Changing a minibinder against an XRE family transcriptional regulator

The binder covers a largely helical surface near the C-terminus of its target, an XRE family transcriptional regulator from Desulfovibrionaceae. This surface mixes nonpolar side chains with charged and polar ones. All structures and outcomes here are computed, and none comes from a binding measurement.

Target sequence: MSNCQEKIGGRIKKYRSVSGLSQQTLAERAGISYKYLGEIERGQVNLSVEILSKISKALNISSAELMDDPEQESEKLAKIKFLLSELSVEDLDIAVDMLEVLHKHSRN

Starting binder, 93 residues: SKAERYARKIKKFLKDFDNEELKERFDRRLDRLAKKDASPSIILIFGLLFYVALEMEDEEIAEIIIDIMDAYLEAGEPKTVKDIAKELVKELQ

The two are predicted to dock like this:
């Protein structure tokens, strides 16, 4: 069930707390109301890209850092590990080569 | 079968992607491969390639993988993982 709003809100609160900022101070820096920031941190509102950018700048981090989800990345790694682990050594080598081809193509 | 079990697991891995039309087309071919007695390795390879294509948000690559699956299904003789790799390189040039 969990949704992006709750996860992003929790990360904003975490980064704010680590930085030693109150909700009021972060809201002032981001140019949003104190009440709205509270709602954001509790996952109660949808965030626009514009608001995400304002908050990330006020926290002195990238928007990507707010959007990263270590738990989701762990799940992605587990899926890939499963698919690779069931292959023979010979087929695994070929699979790795194919993944490299995909990555090179995507960069173009 | 082992191939059918892998096919079901791969479809579960794809559930969170919102590419419903592509997923439906892929799922149907994956099931046909499993029923045609394709080796479990073939199932795993197509699952891996398609999953990675969707993670990269590259629907063109996803379409190419589906086309390679169709070529595999139409072949009169068994194809290997190496044959799939050769076709992939050919299609991406």
């Amino acid at each position: 069930m969990s949704n992006c709003q709750e996860k992003i809100g929790g990360r904003i609160k975490k980064y704010r707390s680590v930085s030693g900022l109150s909700q009021q101070t972060l809201a002032e820096r981001a140019g949003i109301s104190y009440k709205y920031l509270g709602e954001i941190e509790r996952g109660q509102v949808n965030l626009s890209v514009e608001i995400l950018s304002k908050i990330s700048k006020a926290l002195n981090i990238s928007s990507a850092e707010l959007m990263d989800d270590p738990e989701q990345e762990s799940e992605k790694l587990a899926k890939i590990k499963f698919l690779l682990s069931e292959l023979s050594v010979e087929d695994l080598d070929i699979a790795v080569d194919m993944l490299e081809v995909l990555h090179k193509h995507s960069r173009n | 079968s082992k191939a059918e079990r892998y096919a079901r697991k791969i479809k579960k891995f794809l559930k969170d992607f919102d590419n419903e039309e592509l997923k439906e087309r892929f799922d149907r071919r994956l099931d046909r491969l499993a029923k045609k007695d394709a080796s479990p390795s073939i199932i795993l390879i197509f699952g891996l390639l398609f999953y990675v294509a969707l993670e990269m948000e590259d629907e063109e690559i996803a379409e190419i993988i589906i086309d390679i699956m169709d070529a595999y299904l139409e072949a009169g003789e068994p194809k290997t993982v190496k044959d799939i790799a050769k076709e992939l390189v050919k299609e991406l040039q």

Each round changes the running best, initially the starting binder, and is compared with it. Changed residues always belong to the binder, and the partners they touch to the target.

1. The binder's third helix lays Leu44 against the target's Leu83, Glu86 and Leu87, Leu48 against Leu83, Leu84 and Leu99, and Tyr51 against Lys79 and Ile80. What follows from Leu44Phe, Leu48Ile and Tyr51Asn? Prediction: The modelled interface deteriorates sharply, leaving no reliable binding arrangement. Reshaping two leucines while shortening a tyrosine probably spoils the fit of this helix.

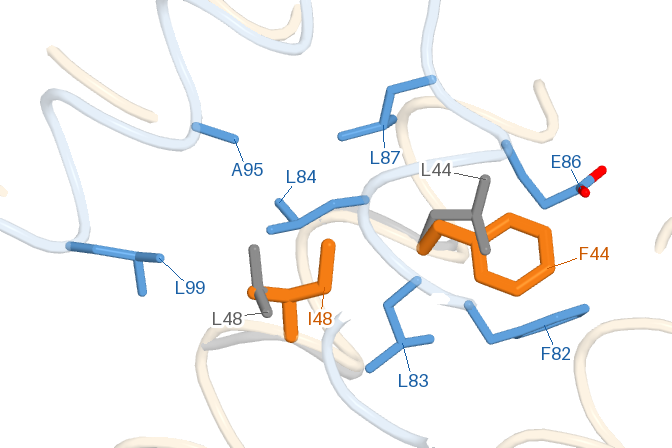
Leu48Ile and Leu44Phe, overlaid on the earlier pose near the target's Leu83, Leu84, Leu87 and Leu99, with old side chains gray, new ones orange and target residues blue. Each close-up shows one of several predicted models, with close polar atoms joined by dashes; the text counts only contacts that most of the models share.

2. Ser41 hydrogen-bonds to the target's Asp91, Leu44 touches Leu83, Glu86 and Leu87, and Glu55 forms a salt bridge with Lys76. How do Ser41Gln, Leu44Ala and Glu55Gln fare? Prediction: The set is computed to be unfavorable. Gln41 rests on Leu87 without the hydrogen bond, Gln55 touches Lys76 without the charge pairing, and Ala44 reaches only Glu86. Uncovering the target's Leu83 may be part of the cost.

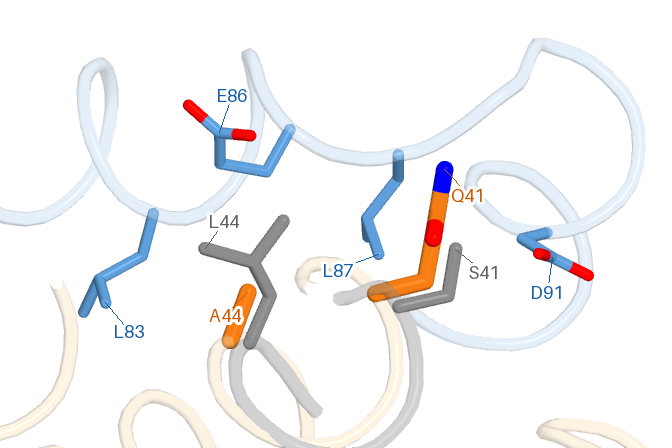
Leu44Ala and Ser41Gln with the target's Leu83, Glu86, Leu87 and Asp91.

3. Ile45 contacts the target's Leu87, Ala95 and Met98, Met56 contacts Leu102 and Ser106, and Leu92, in the fifth helix, contacts His105. What do Ile45Ala, Met56Phe and Leu92Tyr do? Prediction: They are predicted to be severely damaging, and the binder finds no convincing placement. Alanine could leave a hollow among nonpolar partners, while the two rings could crowd their neighbors.

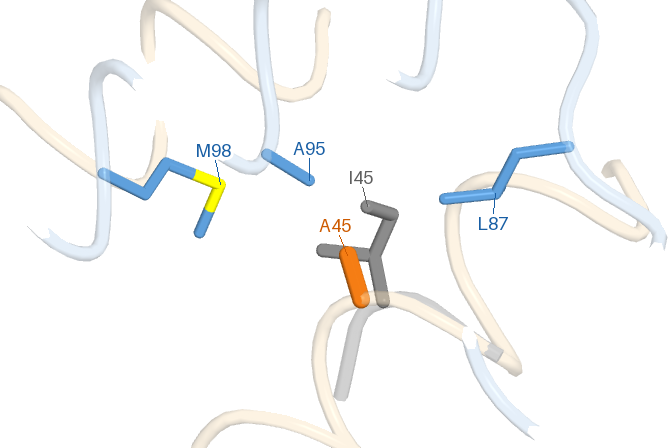
Ile45Ala with the target's Leu87, Ala95 and Met98.

4. Ile10, in the first helix, meets the target's Leu83, Leu49 meets Met98, and Glu55 pairs with Lys76. What is the effect of Ile10Phe, Leu49Glu and Glu55Arg? Prediction: The result is computed to be strongly unfavorable, with the complex too uncertain to read. Burying glutamate against methionine would be costly, and arginine would face a lysine of the same charge.

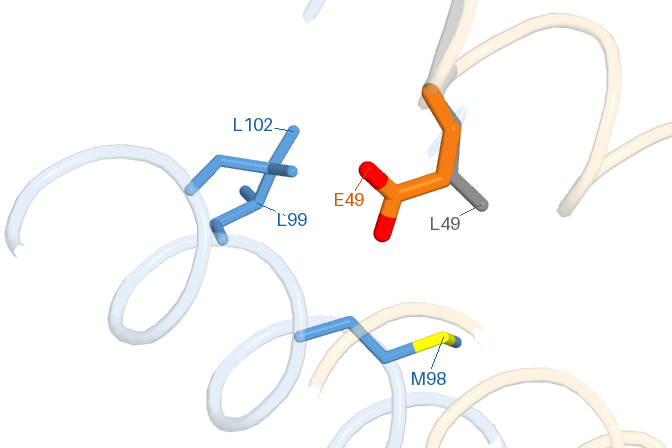
Leu49Glu, overlaid on the earlier pose beside the target's Met98, Leu99 and Leu102.

5. Lys9 lies against the target's Phe82, Met56 against Leu102 and Ser106, and Ala85 against Met98. Where do Lys9Glu, Met56Val and Ala85Gly lead? Prediction: The modelled interface deteriorates. Glu9 still touches Phe82, but Val56 retains only Ser106 and Gly85 hardly reaches Met98. A new hydrogen bond from the binder's Asp58 to His105 does not compensate. Glycine may both thin the packing and loosen its helix.

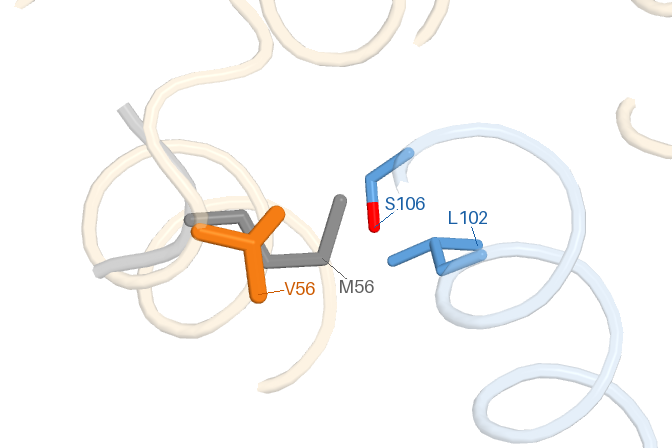
Met56Val with the target's Leu102 and Ser106.

6. Phe13 covers the target's Lys79, Phe82 and Leu83, with a backbone hydrogen bond involving Lys79. Leu44 adjoins Leu83, Glu86 and Leu87, and Ile45 adjoins Leu87, Ala95 and Met98. What comes of Phe13Glu, Leu44Glu and Ile45Val? Prediction: Heavy damage is predicted, and no dependable pose emerges. The glutamates are the likelier cause, since both put charge near Leu83 and one would also face the acidic Glu86.

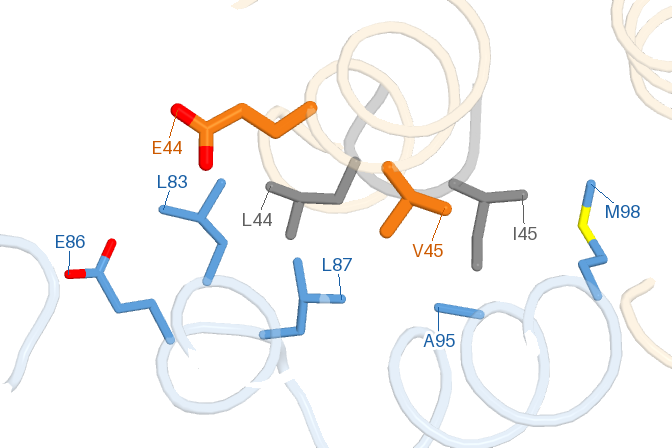
Leu44Glu and Ile45Val with the target's Leu83, Glu86, Leu87, Ala95 and Met98.

7. Ile10 touches the target's Leu83, Leu48 nestles among Leu83, Leu84 and Leu99, and Leu92 touches His105. How does the design respond to Ile10Tyr, Leu48Met and Leu92Trp? Prediction: The modelled interface deteriorates greatly, and the binder's position becomes uncertain. All three side chains remain largely nonpolar, which suggests a problem of size or shape.

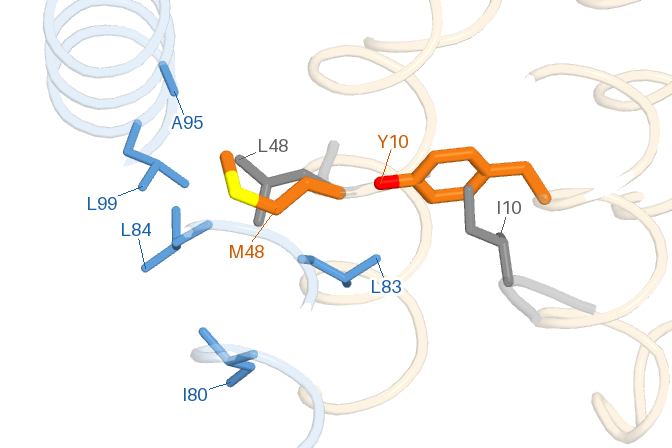
Leu48Met and Ile10Tyr with the target's Ile80, Leu83, Leu84 and Leu99.

8. Ile10 and Phe13 share the target's Leu83, and Phe13 also covers Lys79 and Phe82. Ile61, in the fourth helix, touches Leu102 and His105. What happens with Ile10Ala, Phe13Tyr and Ile61Met? Prediction: Together they are computed to be unfavorable. Met61 keeps both partners, but Ala10 only grazes Phe82, and Tyr13 sits on Ala78, Lys79 and Phe82. The binder's Ser41 trades Asp91 for the backbone of Glu86. With neither changed residue in the first helix holding Leu83, the binder appears to slip.

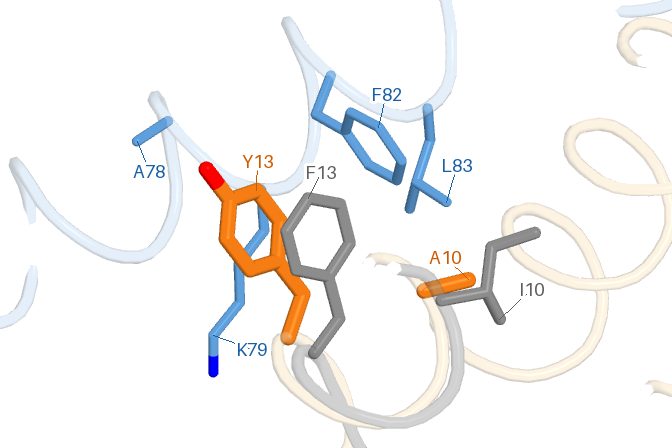
Phe13Tyr and Ile10Ala with the target's Ala78, Lys79, Phe82 and Leu83.

9. Phe13 rests on the target's Lys79, Phe82 and Leu83, Ile45 on Leu87, Ala95 and Met98, and Ala85 on Met98. What do Phe13Tyr, Ile45Val and Ala85Tyr bring? Prediction: The modelled interface improves, and this becomes the running best. Tyr13 keeps the packing partners but not the backbone hydrogen bond, and Val45 gives up Ala95. Tyr85 spreads across Ile94, Asp97 and Met98, while the binder's Ile84 gains Met98 and its Leu88 and Leu92 gain Val101. Broader coverage by the fifth helix is a plausible reason, though no change is tested alone.

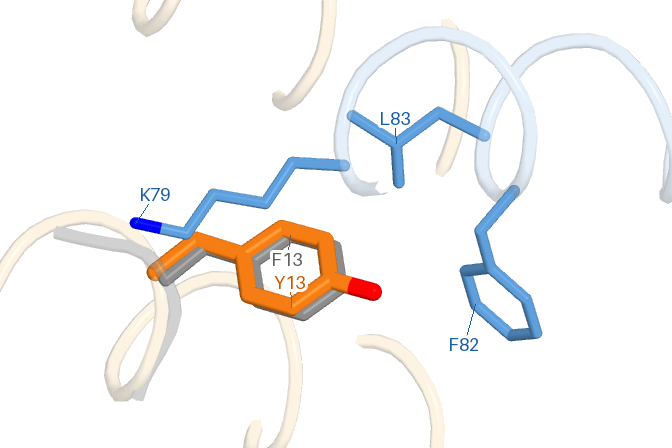
Phe13Tyr with the target's Lys79, Phe82 and Leu83.

10. Glu4 has no lasting target contact, Leu48 meets the target's Leu83, Leu84 and Leu99, and Val52 meets Leu99 and Leu102. What results from Glu4Arg, Leu48Ala and Val52Ala? Prediction: The changes are predicted to be damaging. Arg4 likewise stays clear of the target, Ala48 keeps only Leu83, and Ala52 merely brushes Ile80, Leu99 and Leu102. The alanines seem too short to fill this nonpolar patch, despite a new salt bridge from the binder's Asp16 to Lys79.

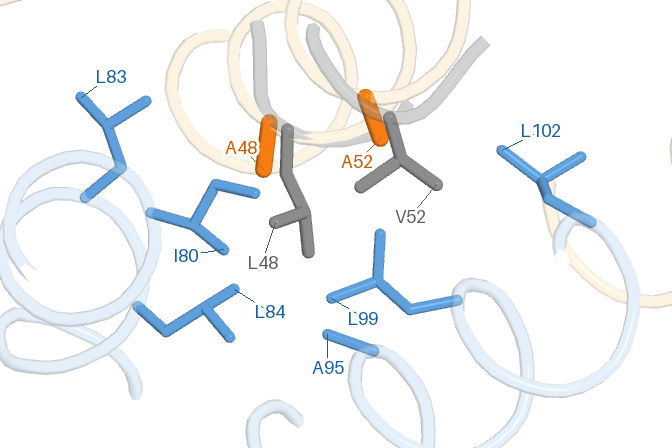
Leu48Ala and Val52Ala with the target's Ile80, Leu83, Leu84, Leu99 and Leu102.

11. Val45 contacts the target's Leu87 and Met98, Leu49 contacts Met98 and Leu102, and Val52 contacts Leu99 and Leu102. How do Val45Thr, Leu49Ile and Val52Leu compare? Prediction: The computed effect is unfavorable. Ile49 keeps its partners, Thr45 loses Leu87, and Leu52 exchanges Leu102 for Ile80. The binder's Leu88 and Leu92 also leave Val101, though its Val89 arrives there. A hydroxyl in nonpolar surroundings and extra bulk at 52 may unsettle the fit.

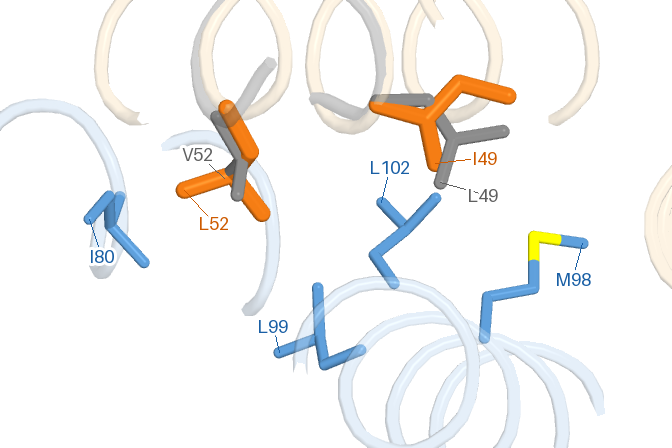
Val52Leu and Leu49Ile with the target's Ile80, Met98, Leu99 and Leu102.

12. Tyr13 lies on the target's Lys79, Phe82 and Leu83, Val45 on Leu87 and Met98, and Ile61 on Leu102 and His105. What is expected of Tyr13Trp, Val45Glu and Ile61Gln? Prediction: They are predicted to be highly damaging, with no trustworthy model of the complex. Placing a charge between leucine and methionine is a likely liability, although the larger ring and the polar glutamine may contribute.

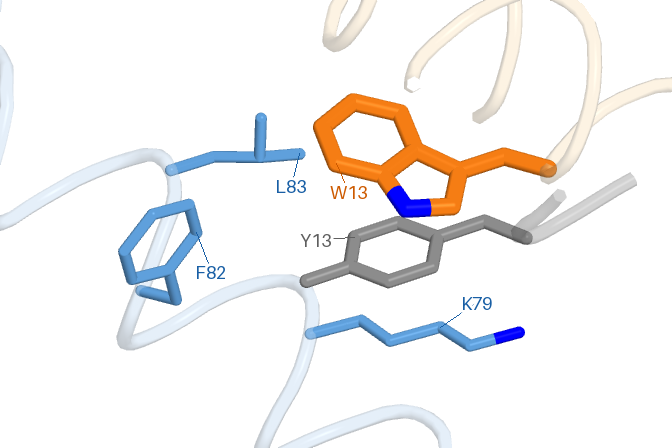
Tyr13Trp with the target's Lys79, Phe82 and Leu83.

13. Tyr6 touches the target's Phe82 and hydrogen-bonds to Glu86, Tyr51 leans on Lys79 and Ile80, and Leu88 meets Met98, Val101 and Leu102. What follows Tyr6Asn, Tyr51Asp and Leu88Tyr? Prediction: The modelled interface deteriorates drastically, leaving the binder without a settled position. Short polar groups probably cannot replace the broad tyrosine rings, even with lysine near Asp51, and Tyr88 may not fit.

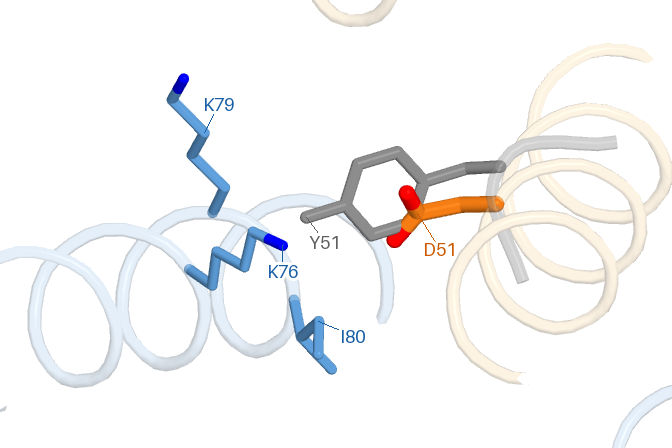
Tyr51Asp with the target's Lys76, Lys79 and Ile80.

14. Ile61 touches the target's Leu102 and His105, Ile84 touches Met98, and Leu92 touches Val101 and His105, with a backbone hydrogen bond to the latter. How do Ile61Asp, Ile84Val and Leu92Lys turn out? Prediction: This combination is computed to be unfavorable. Val84 keeps Met98, but Asp61 retains only Leu102 and Lys92 only Val101. Both charged residues let go of His105, suggesting that its ring prefers nonpolar neighbors.

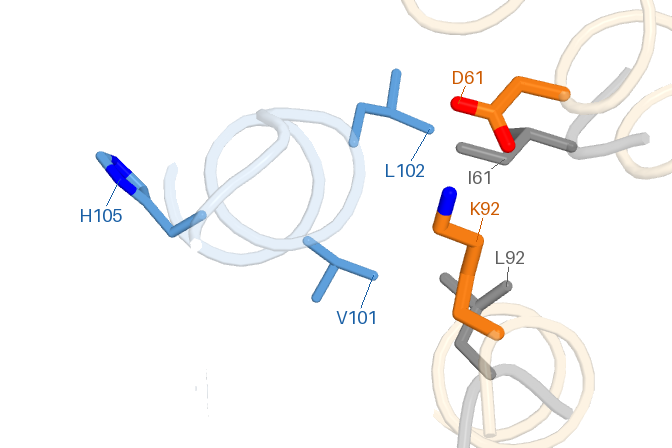
Leu92Lys and Ile61Asp with the target's Val101, Leu102 and His105.

15. Ser41 hydrogen-bonds to the target's Asp91, Glu55 pairs with Lys76, and Met56 touches Leu102 and Ser106. What do Ser41Asp, Glu55Thr and Met56Thr produce? Prediction: The set is predicted to be advantageous and becomes the running best. Asp41 touches Leu87 and Asp91 and hydrogen-bonds to both the side chain and backbone of Ser88. Thr55 scarcely reaches Lys76 and Thr56 has no stable partner, but the binder's Phe17 and Tyr51 now meet Lys76, and its Asp16 pairs with Lys79. Aspartate is a good hydrogen-bond acceptor, and its hold on the Ser88 loop may outweigh repulsion from Asp91.

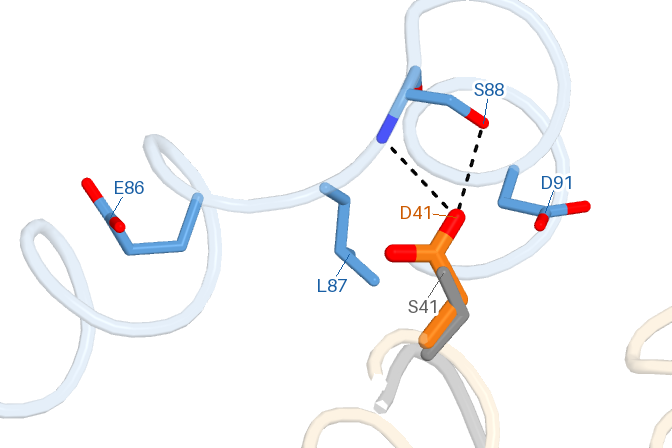
Ser41Asp with the target's Glu86, Leu87, Ser88 and Asp91.

16. Asp41 bonds to the target's Ser88, Tyr51 spans Lys76, Lys79 and Ile80, and Asp58, in a loop, skims His105 and Ser106. What is the effect of Asp41Ser, Tyr51Ile and Asp58Ser? Prediction: The modelled interface deteriorates. Ser41 returns to Asp91 and leaves Ser88, Ile51 only grazes Ile80 and Leu83, and Ser58 makes no lasting contact. This fits a role for the Ser88 bonds, but losing the tyrosine could matter as much.

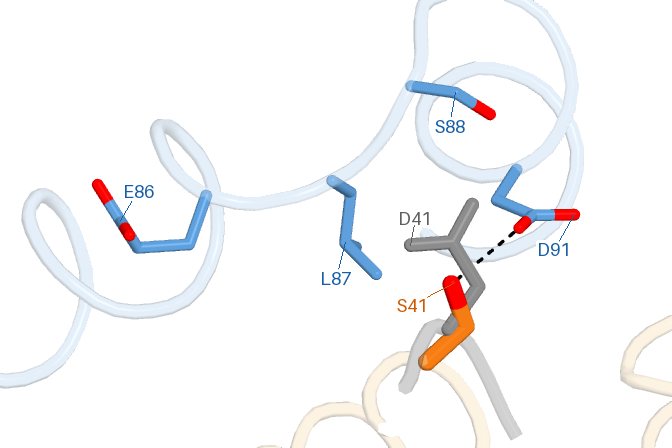
Asp41Ser with the target's Glu86, Leu87, Ser88 and Asp91.

The best design overall comes from round 15. It carries Phe13Tyr, Ile45Val, Ala85Tyr, Ser41Asp, Glu55Thr and Met56Thr, and its confidently modelled interface improves on the starting one.

Final binder: SKAERYARKIKKYLKDFDNEELKERFDRRLDRLAKKDASPDIILVFGLLFYVALTTEDEEIAEIIIDIMDAYLEAGEPKTVKDIYKELVKELQ

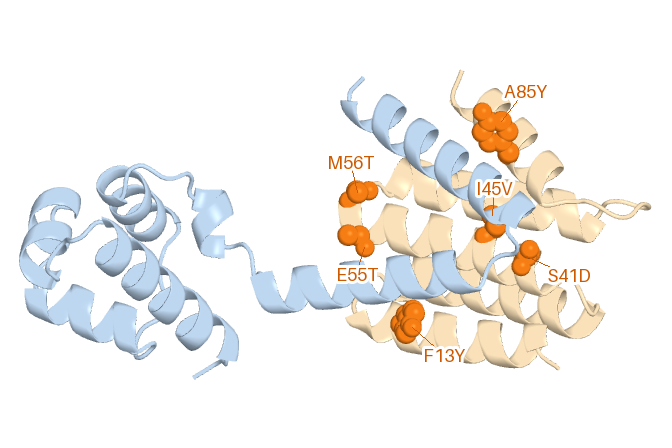
The whole final complex, with the target pale blue, the binder pale orange and side chains that differ from the start as orange spheres.

Because changes come in groups, each positional preference is an inference. The predictions favor a close-fitting nonpolar face on the binder's third helix: leucines at 44, 48 and 49, and valines at 45 and 52, covering the target's Ile80, Leu83, Leu84, Leu87, Met98, Leu99 and Leu102. They favor tyrosines around it, at binder position 6 by Glu86, 13 over Phe82 and Leu83, 51 along Lys76 and Lys79, and 85 across Ile94 to Met98. The binder's Ile61, Leu88 and Leu92 extend the nonpolar cover to Leu102 and His105.

At the edges, the predictions favor the binder's Asp41 beside the target's Ser88 and its Asp16 beside Lys79, while the original contacts at 55 and 56 appear dispensable. They disfavor sets that put charge at binder positions 13, 44, 45, 49, 61 or 92, shrink 10, 44, 45, 48 or 52 to alanine, remove the ring at 51, or add rings at 10, 44, 56, 88 or 92.